Designing a minibinder against a bacterial response regulator

The target is a two-component system response regulator from a Deltaproteobacteria bacterium.

Target sequence: MKRNILVVDDEKTFQFSAQIALRRAGYRTEAAGDGEEALGKILDSDARDDPFDLLVLDIRMPRMSGVELIDELIRRGKFIPTIVISSFLDRGLIRELESKGCSTILEKPFPPQELVGTIEDTLSKLATSTAQED

Starting binder sequence: ERKRLYERLKIVRDMLKAGADPEVLLKYLRYFAEYVKDFDVSEEARELAEFFLKDFGKNPSSDSLYWHIEVFYQILEEEEEEEEEQ

In silico complex, binder last:
Amino acid sequence: MKRNILVVDDEKTFQFSAQIALRRAGYRTEAAGDGEEALGKILDSDARDDPFDLLVLDIRMPRMSGVELIDELIRRGKFIPTIVISSFLDRGLIRELESKGCSTILEKPFPPQELVGTIEDTLSKLATSTAQED
Amino acid sequence: ERKRLYERLKIVRDMLKAGADPEVLLKYLRYFAEYVKDFDVSEEARELAEFFLKDFGKNPSSDSLYWHIEVFYQILEEEEEEEEEQ
């Protein structure tokens, strides 16, 4: 079964190109333009018993911010591996995200290969975390 | 020849890196999208090129344009390799 990735970004240009890149890498994808839409899709996917395996989340969105989405998911007890992307990072934001369990952060600009590689690494570590013997 | 697509896309990429006016950059991307129609490219490559002809709901940021251009580069390179292996 192909892993399902939700891309959350208010820019249609990035949504479209990211979905293409991820589909070519073998993932299923959906997109959302803000945190409220993303939450709705996450809840719907859970209700279908087809949850998202990973979020790609742009933290800077005009309405429901990426941090607010992360907070809401935590409040609902939903734990989805998340890669945060941002054009503007500072140490305060990084520490805040880390305190919420989001330690995988990519600063724009970065090439598509870096996102795909980071997703593969993240999902591979989760899949092989139980491969430890003894 | 798809190498010509790659070369034209590199021009647009270089303009973006030099800080070109977004309106100028989008004009060149629209010309590029029309040029792509003369080539036999995958549906995905065609959709990426045609995005700029159909969907201008927001002014894309330079970071988003960079990403779009880089994905298109990647698709062209992968499809070129597939053809040569034939």
């Amino acid at each position: 079964m192909k892993r399902n990735i939700l891309v959350v970004d208010d820019e249609k240009t990035f949504q479209f190109s990211a979905q293409i890149a991820l589909r070519r890498a073998g993932y299923r994808t959906e997109a959302a333009g803000d945190g409220e839409e993303a939450l709705g899709k996450i809840l719907d996917s859970d209700a279908r018993d087809d949850p998202f395996d990973l979020l790609v989340l742009d933290i800077r969105m005009p309405r429901m911010s990426g941090v607010e989405l992360i907070d809401e998911l935590i409040r609902r007890g939903k734990f989805i591996p998340t890669i945060v992307i941002s054009s503007f990072l500072d140490r305060g934001l990084i520490r805040e995200l880390e305190s919420k369990g989001c330690s995988t952060i990519l600063e724009k600009p970065f090439p598509p290969q870096e996102l795909v590689g980071t997703i593969e690494d993240t999902l591979s570590k989760l899949a092989t975390s139980t491969a430890q013997e003894d | 020849e798809r190498k010509r697509l790659y070369e034209r896309l590199k021009i647009v990429r270089d303009m973006l890196k030099a800080g070109a006016d977004p309106e100028v950059l989008l004009k060149y991307l629209r010309y590029f999208a029309e040029y792509v129609k003369d080539f036999d490219v995958s549906e995905e490559a065609r959709e990426l090129a045609e995005f700029f002809l159909k969907d201008f709901g927001k002014n894309p940021s330079s970071d988003s344009l960079y990403w779009h251009i880089e994905v298109f580069y990647q698709i062209l390179e992968e499809e070129e390799e597939e053809e040569e292996e034939q």

All structures and binding changes here are computed predictions, unconfirmed by measurement.

Does K58->S + L65->A reduce the binder's affinity for the target?

Prediction: Yes, affinity seems to decrease, so the starting design stays. Binder K58 has no stable contact, and L65 only grazes target T13. The variant cannot be placed reliably on the target, leaving the decline unexplained.

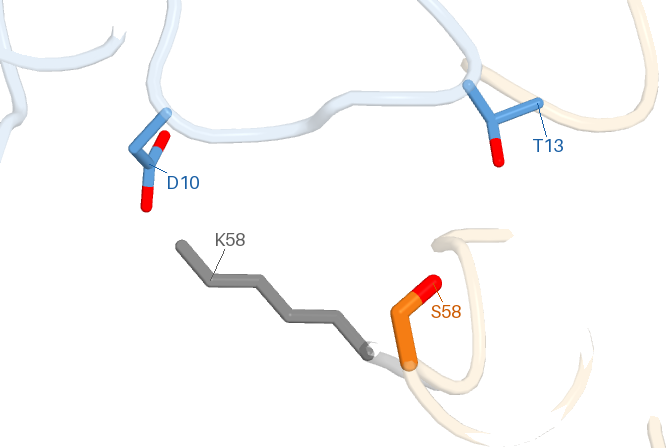
K58->S with target D10 and T13, showing the old side chain in gray, the new in orange and target residues in blue. Dashes in these pictures mark polar contacts in a single prediction; the description keeps to bonds found in a majority of the models.

If you tried E44->D + D63->F, what outcome for binding would you anticipate?

Prediction: An improvement, and both mutations are carried forward. Binder D44 keeps the salt bridge to target R24 and adds one to R23. At binder position 63, phenylalanine gives up a hydrogen bond to target S87 but lies against F14, P109 and F110 as well as K108. Either the charge pairing or the nonpolar burial could be responsible.

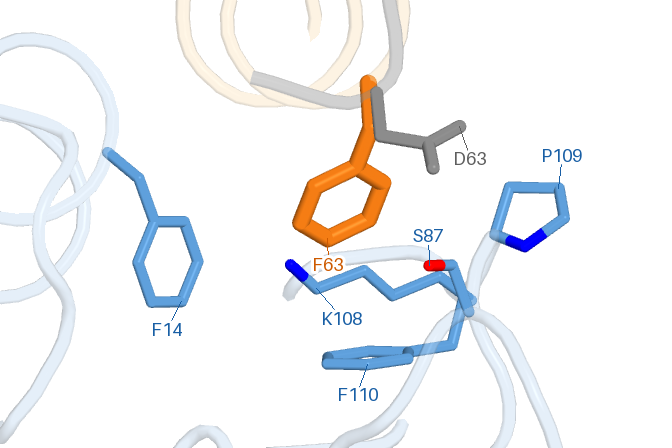
D63->F with target F14, S87, K108, P109 and F110.

Does the F51->H + I75->E variant lose affinity?

Prediction: Yes, it falls below the best design so far. Binder H51 still meets target K12, T13 and F16 and adds hydrogen bonds to T13, while binder E75 trades packing against target R24 for a salt bridge. The new polar bonds may not repay the loss of hydrophobic surface. Neither mutation is kept.

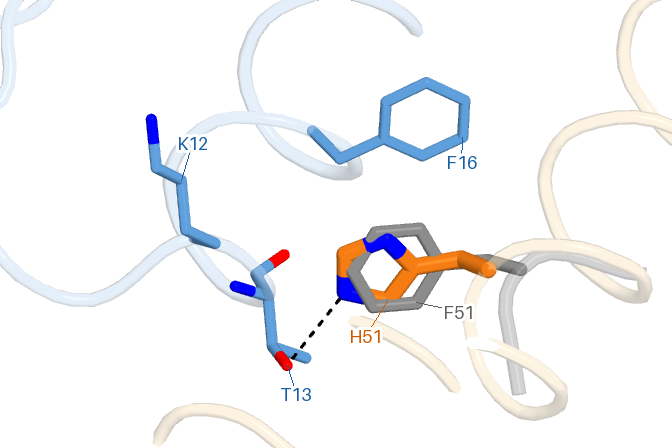
F51->H with target K12, T13 and F16.

Does V71->E + I75->Q reduce affinity?

Prediction: Yes, affinity seems to fall sharply, and the pair is dropped. Binder V71 rests on target A21 and P112, and binder I75 on target R24. The variant has no dependable modelled placement, but burying a charge on that nonpolar patch is a plausible cost.

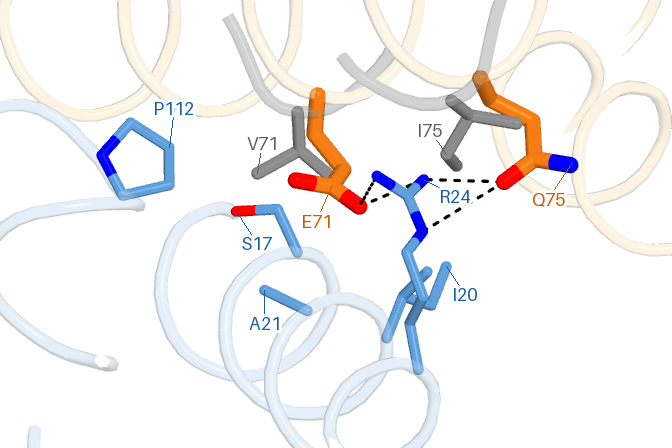
V71->E + I75->Q with target S17, I20, A21, R24 and P112.

What would you anticipate for binding from H68->I + I75->V?

Prediction: An improvement, making this the best design so far. Both positions lie in the binder's fourth helix and keep their target partners, T13 and S17 for position 68 and R24 for position 75. Nearby, binder V71 shifts from target A21 to I20. The branched, nonpolar side chains may fit more snugly, though the contacts do not single out a cause.

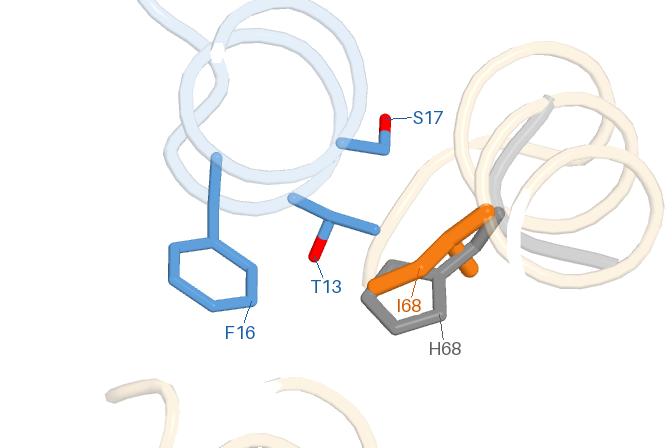
H68->I with target T13, F16 and S17.

Does the S64->M + E70->F variant lose affinity?

Prediction: Yes, affinity is lost, and neither mutation stays. Binder S64 hydrogen-bonds to target E11, whereas methionine only presses against E11, T13 and F14. The backbone hydrogen bond from binder S61 to target E11 also disappears, suggesting crowding. Binder position 70 touches target P112 either way.

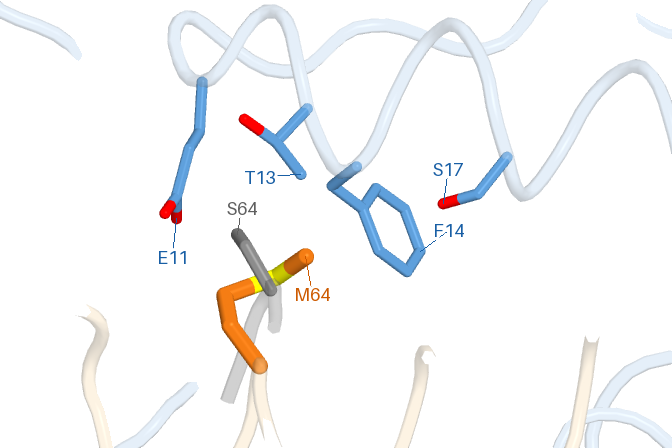
S64->M with target E11, T13, F14 and S17.

Does Q74->D + V75->I reduce affinity?

Prediction: No, affinity seems steady. Binder position 74 still hydrogen-bonds to target Q113, and position 75 still leans on target R24, so the replacements appear to do the same jobs. The best design so far is unchanged.

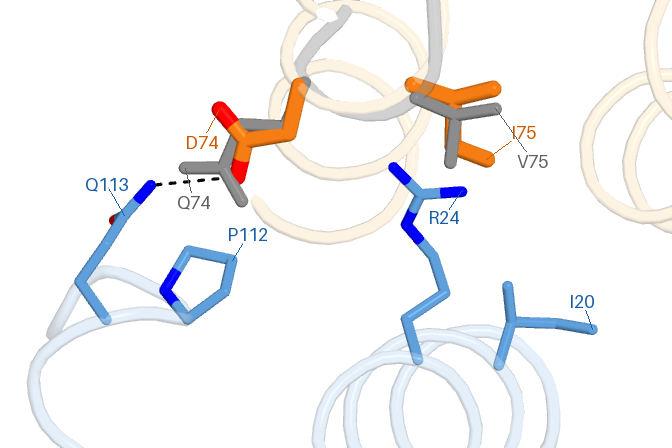
Q74->D + V75->I with target I20, R24, P112 and Q113.

If you tried R30->V + W67->F, how would you expect binding to respond?

Prediction: Essentially no change, and the pair is not adopted. Binder position 30, in the second helix, makes no lasting target contact. Binder F67 fills the same pocket as tryptophan, formed by target F14, S17, A18, F110, P111, P112 and L115. It cannot hydrogen-bond to the F110 backbone as tryptophan does, which suggests that this bond is dispensable.

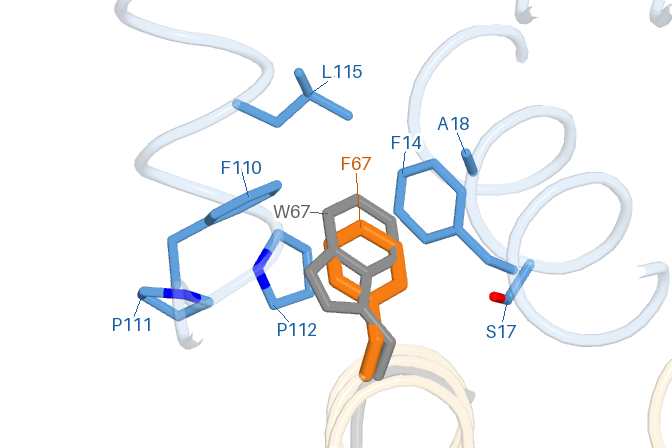
W67->F with target F14, S17, A18, F110, P111, P112 and L115.

Does the S64->N + V71->T variant lose affinity?

Prediction: Yes, a great deal, and it is discarded. Binder N64 keeps a hydrogen bond to target E11, but binder S61 loses its bonds to that residue. Binder T71, valine-sized but polar, retains target S17 while losing I20 and P112. Both the disturbed loop and the reduced nonpolar packing may contribute.

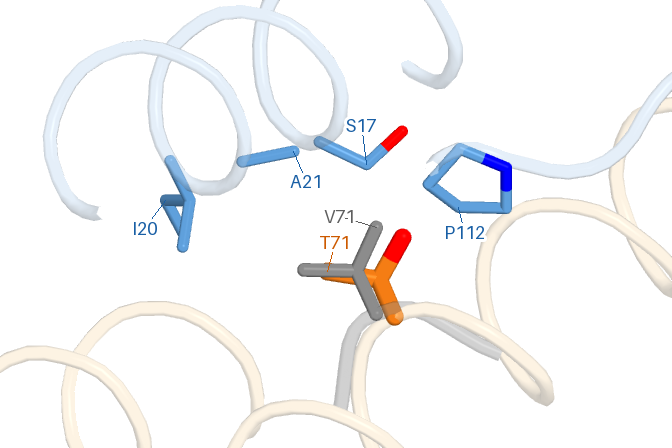
V71->T with target S17, I20, A21 and P112.

Does P60->S + Y66->L reduce affinity?

Prediction: No, affinity seems to hold, and the design stays as it is. In the binder's loop, S60 remains against target T13 and adds a hydrogen bond to it, while binder L66 loses tyrosine's contact with target P111. The effects may cancel, or both may be small.

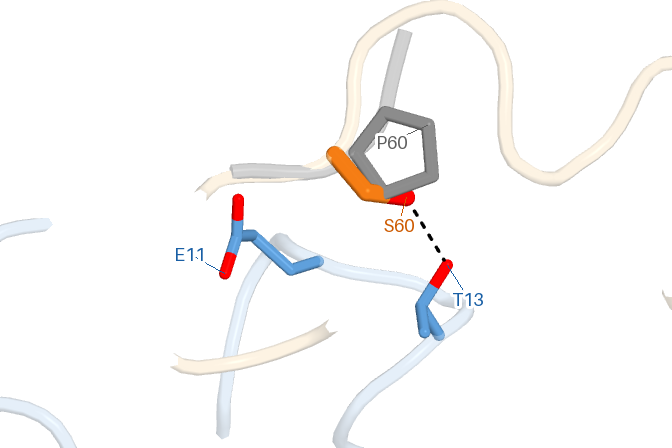
P60->S with target E11 and T13.

What binding outcome would you anticipate from E47->R + W67->F?

Prediction: An improvement, and both mutations join the best design so far. Binder F67 again fills its pocket without the hydrogen bond. In the third helix, binder R47 gains packing against target F16 but replaces a salt bridge to target R23 with a nearby like charge. Since W67->F is neutral alongside R30->V, arginine is the likelier contributor, perhaps because its long side chain covers F16 well enough to outweigh the repulsion. Neither mutation is tested alone, however.

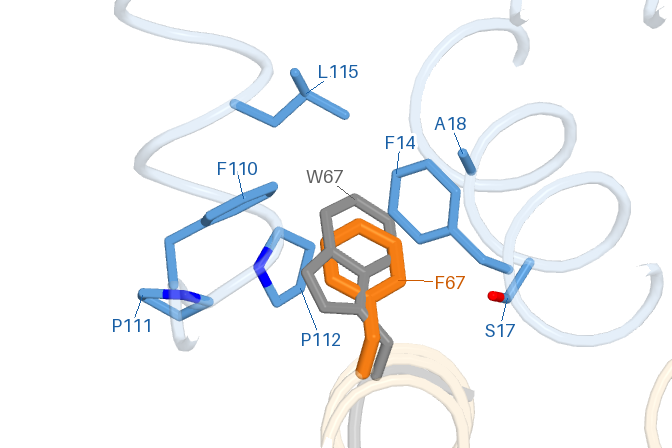
W67->F with target F14, S17, A18, F110, P111, P112 and L115.

Does the I11->R + S64->A variant lose affinity?

Prediction: No, affinity is preserved, though the variant is not carried forward. Binder position 11, in the first helix, has no persistent target contact. Binder A64 still touches target T13 but cannot hydrogen-bond to target E11, so serine's hydroxyl appears unnecessary.

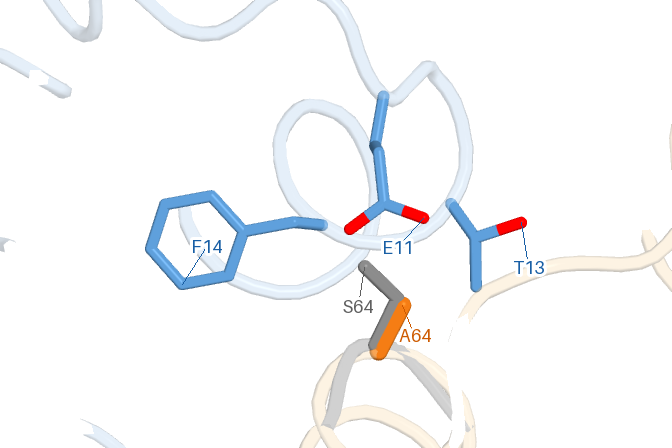
S64->A with target E11, T13 and F14.

Does S64->A + Q74->N reduce affinity?

Prediction: No, affinity seems steady, and the best design so far stands. Binder position 74 only brushes target P112 and Q113, before and after. Alanine again gives up the bond to target E11 while binder S61 keeps its own, suggesting that small size is what matters at position 64.

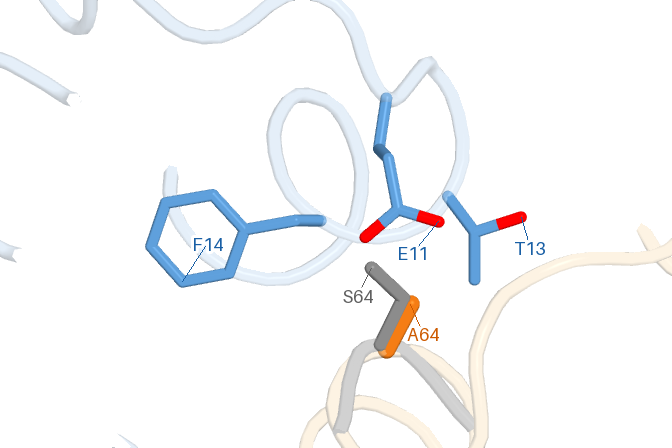
S64->A with target E11, T13 and F14.

If you tried N59->G + Y66->Q, what would you anticipate for binding?

Prediction: A decline, so both are set aside. Binder Y66 now lies along target P109, F110 and P111, whereas glutamine scarcely reaches P109. Binder G59 loses a faint contact with target E11 and may loosen the loop. Lost ring packing could matter, but the earlier neutral trial containing Y66->L cautions against blaming it alone.

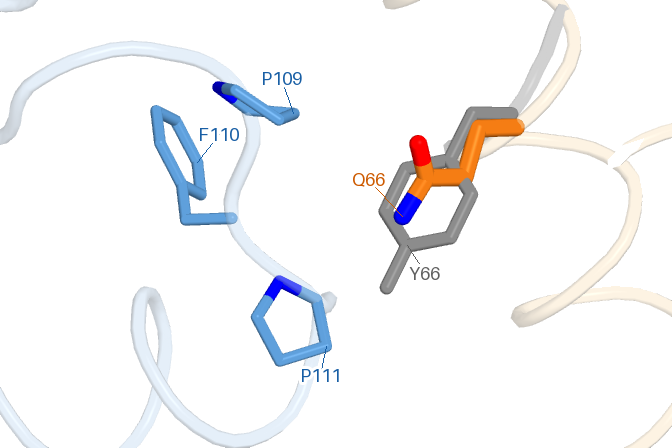
Y66->Q with target P109, F110 and P111.

Does the S64->L + V75->I variant lose affinity?

Prediction: Yes, affinity drops, and the variant is not kept. Binder L64 reaches target F14, but positions 64 and 61 both lose their hydrogen bonds to target E11, and binder F67 loses target L115. V75->I keeps its contact with target R24 and is part of an earlier neutral pair, so bulk at position 64 is the likelier cause.

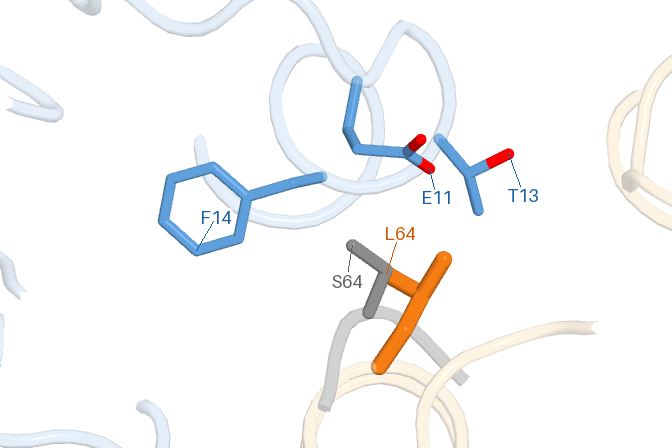
S64->L with target E11, T13 and F14.

Does D44->M + I68->L reduce affinity?

Prediction: Yes, affinity seems to decrease greatly, and neither mutation is retained. Binder M44 touches target I20 and R24 but forfeits aspartate's salt bridges to R23 and R24. Binder L68 meets target T13 and S17 just as isoleucine does. Lost charge pairing is the more visible explanation, although leucine's different shape may also count.

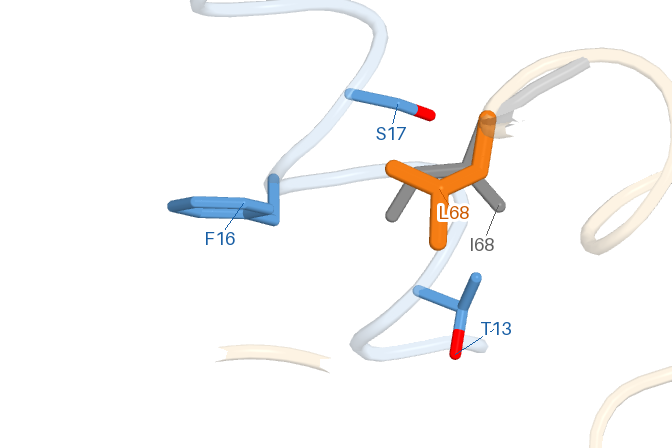
I68->L with target T13, F16 and S17.

The best design overall carries E44->D + E47->R + D63->F + W67->F + H68->I + I75->V. It is predicted to bind far better than the starting design, with moderate confidence in its modelled interface.

Final binder sequence: ERKRLYERLKIVRDMLKAGADPEVLLKYLRYFAEYVKDFDVSEDARRLAEFFLKDFGKNPSSFSLYFIIEVFYQVLEEEEEEEEEQ

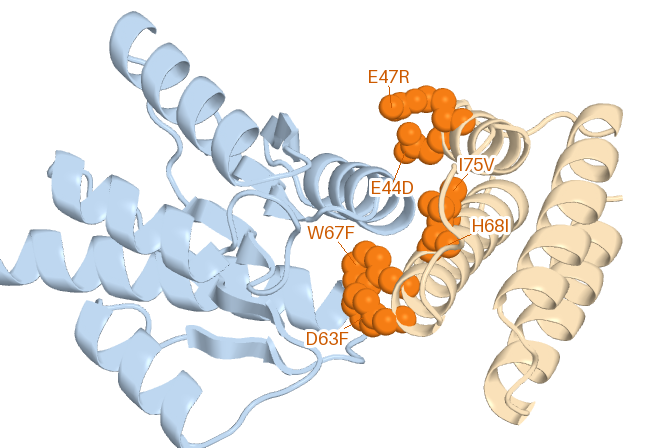
The final complex, with the target in pale blue, the binder in pale orange and side chains that differ from the start as orange spheres.

The predictions favor a nonpolar center built from the binder's third and fourth helices. Aromatic binder residues F63 and F67 cover the surface around target F14 and F110, with tryptophan also acceptable at 67 and binder Y66 lying alongside. Branched nonpolar side chains suit binder positions 68, 71 and 75, facing target T13, S17, I20, P112 and R24. Binder R47, L48 and F51 gather around target F16.

At the edges, the predictions favor acidic residues near target R23 and R24, supplied by binder D44 and E78, and a small serine or alanine at binder position 64, which leaves binder S61 bonded to target E11. They disfavor variants with larger residues at 64, polar replacements at 51, 71 or 75, glutamine at 66, or loss of the acid at 44. Because the mutations come in pairs, each of these single-position preferences remains an inference.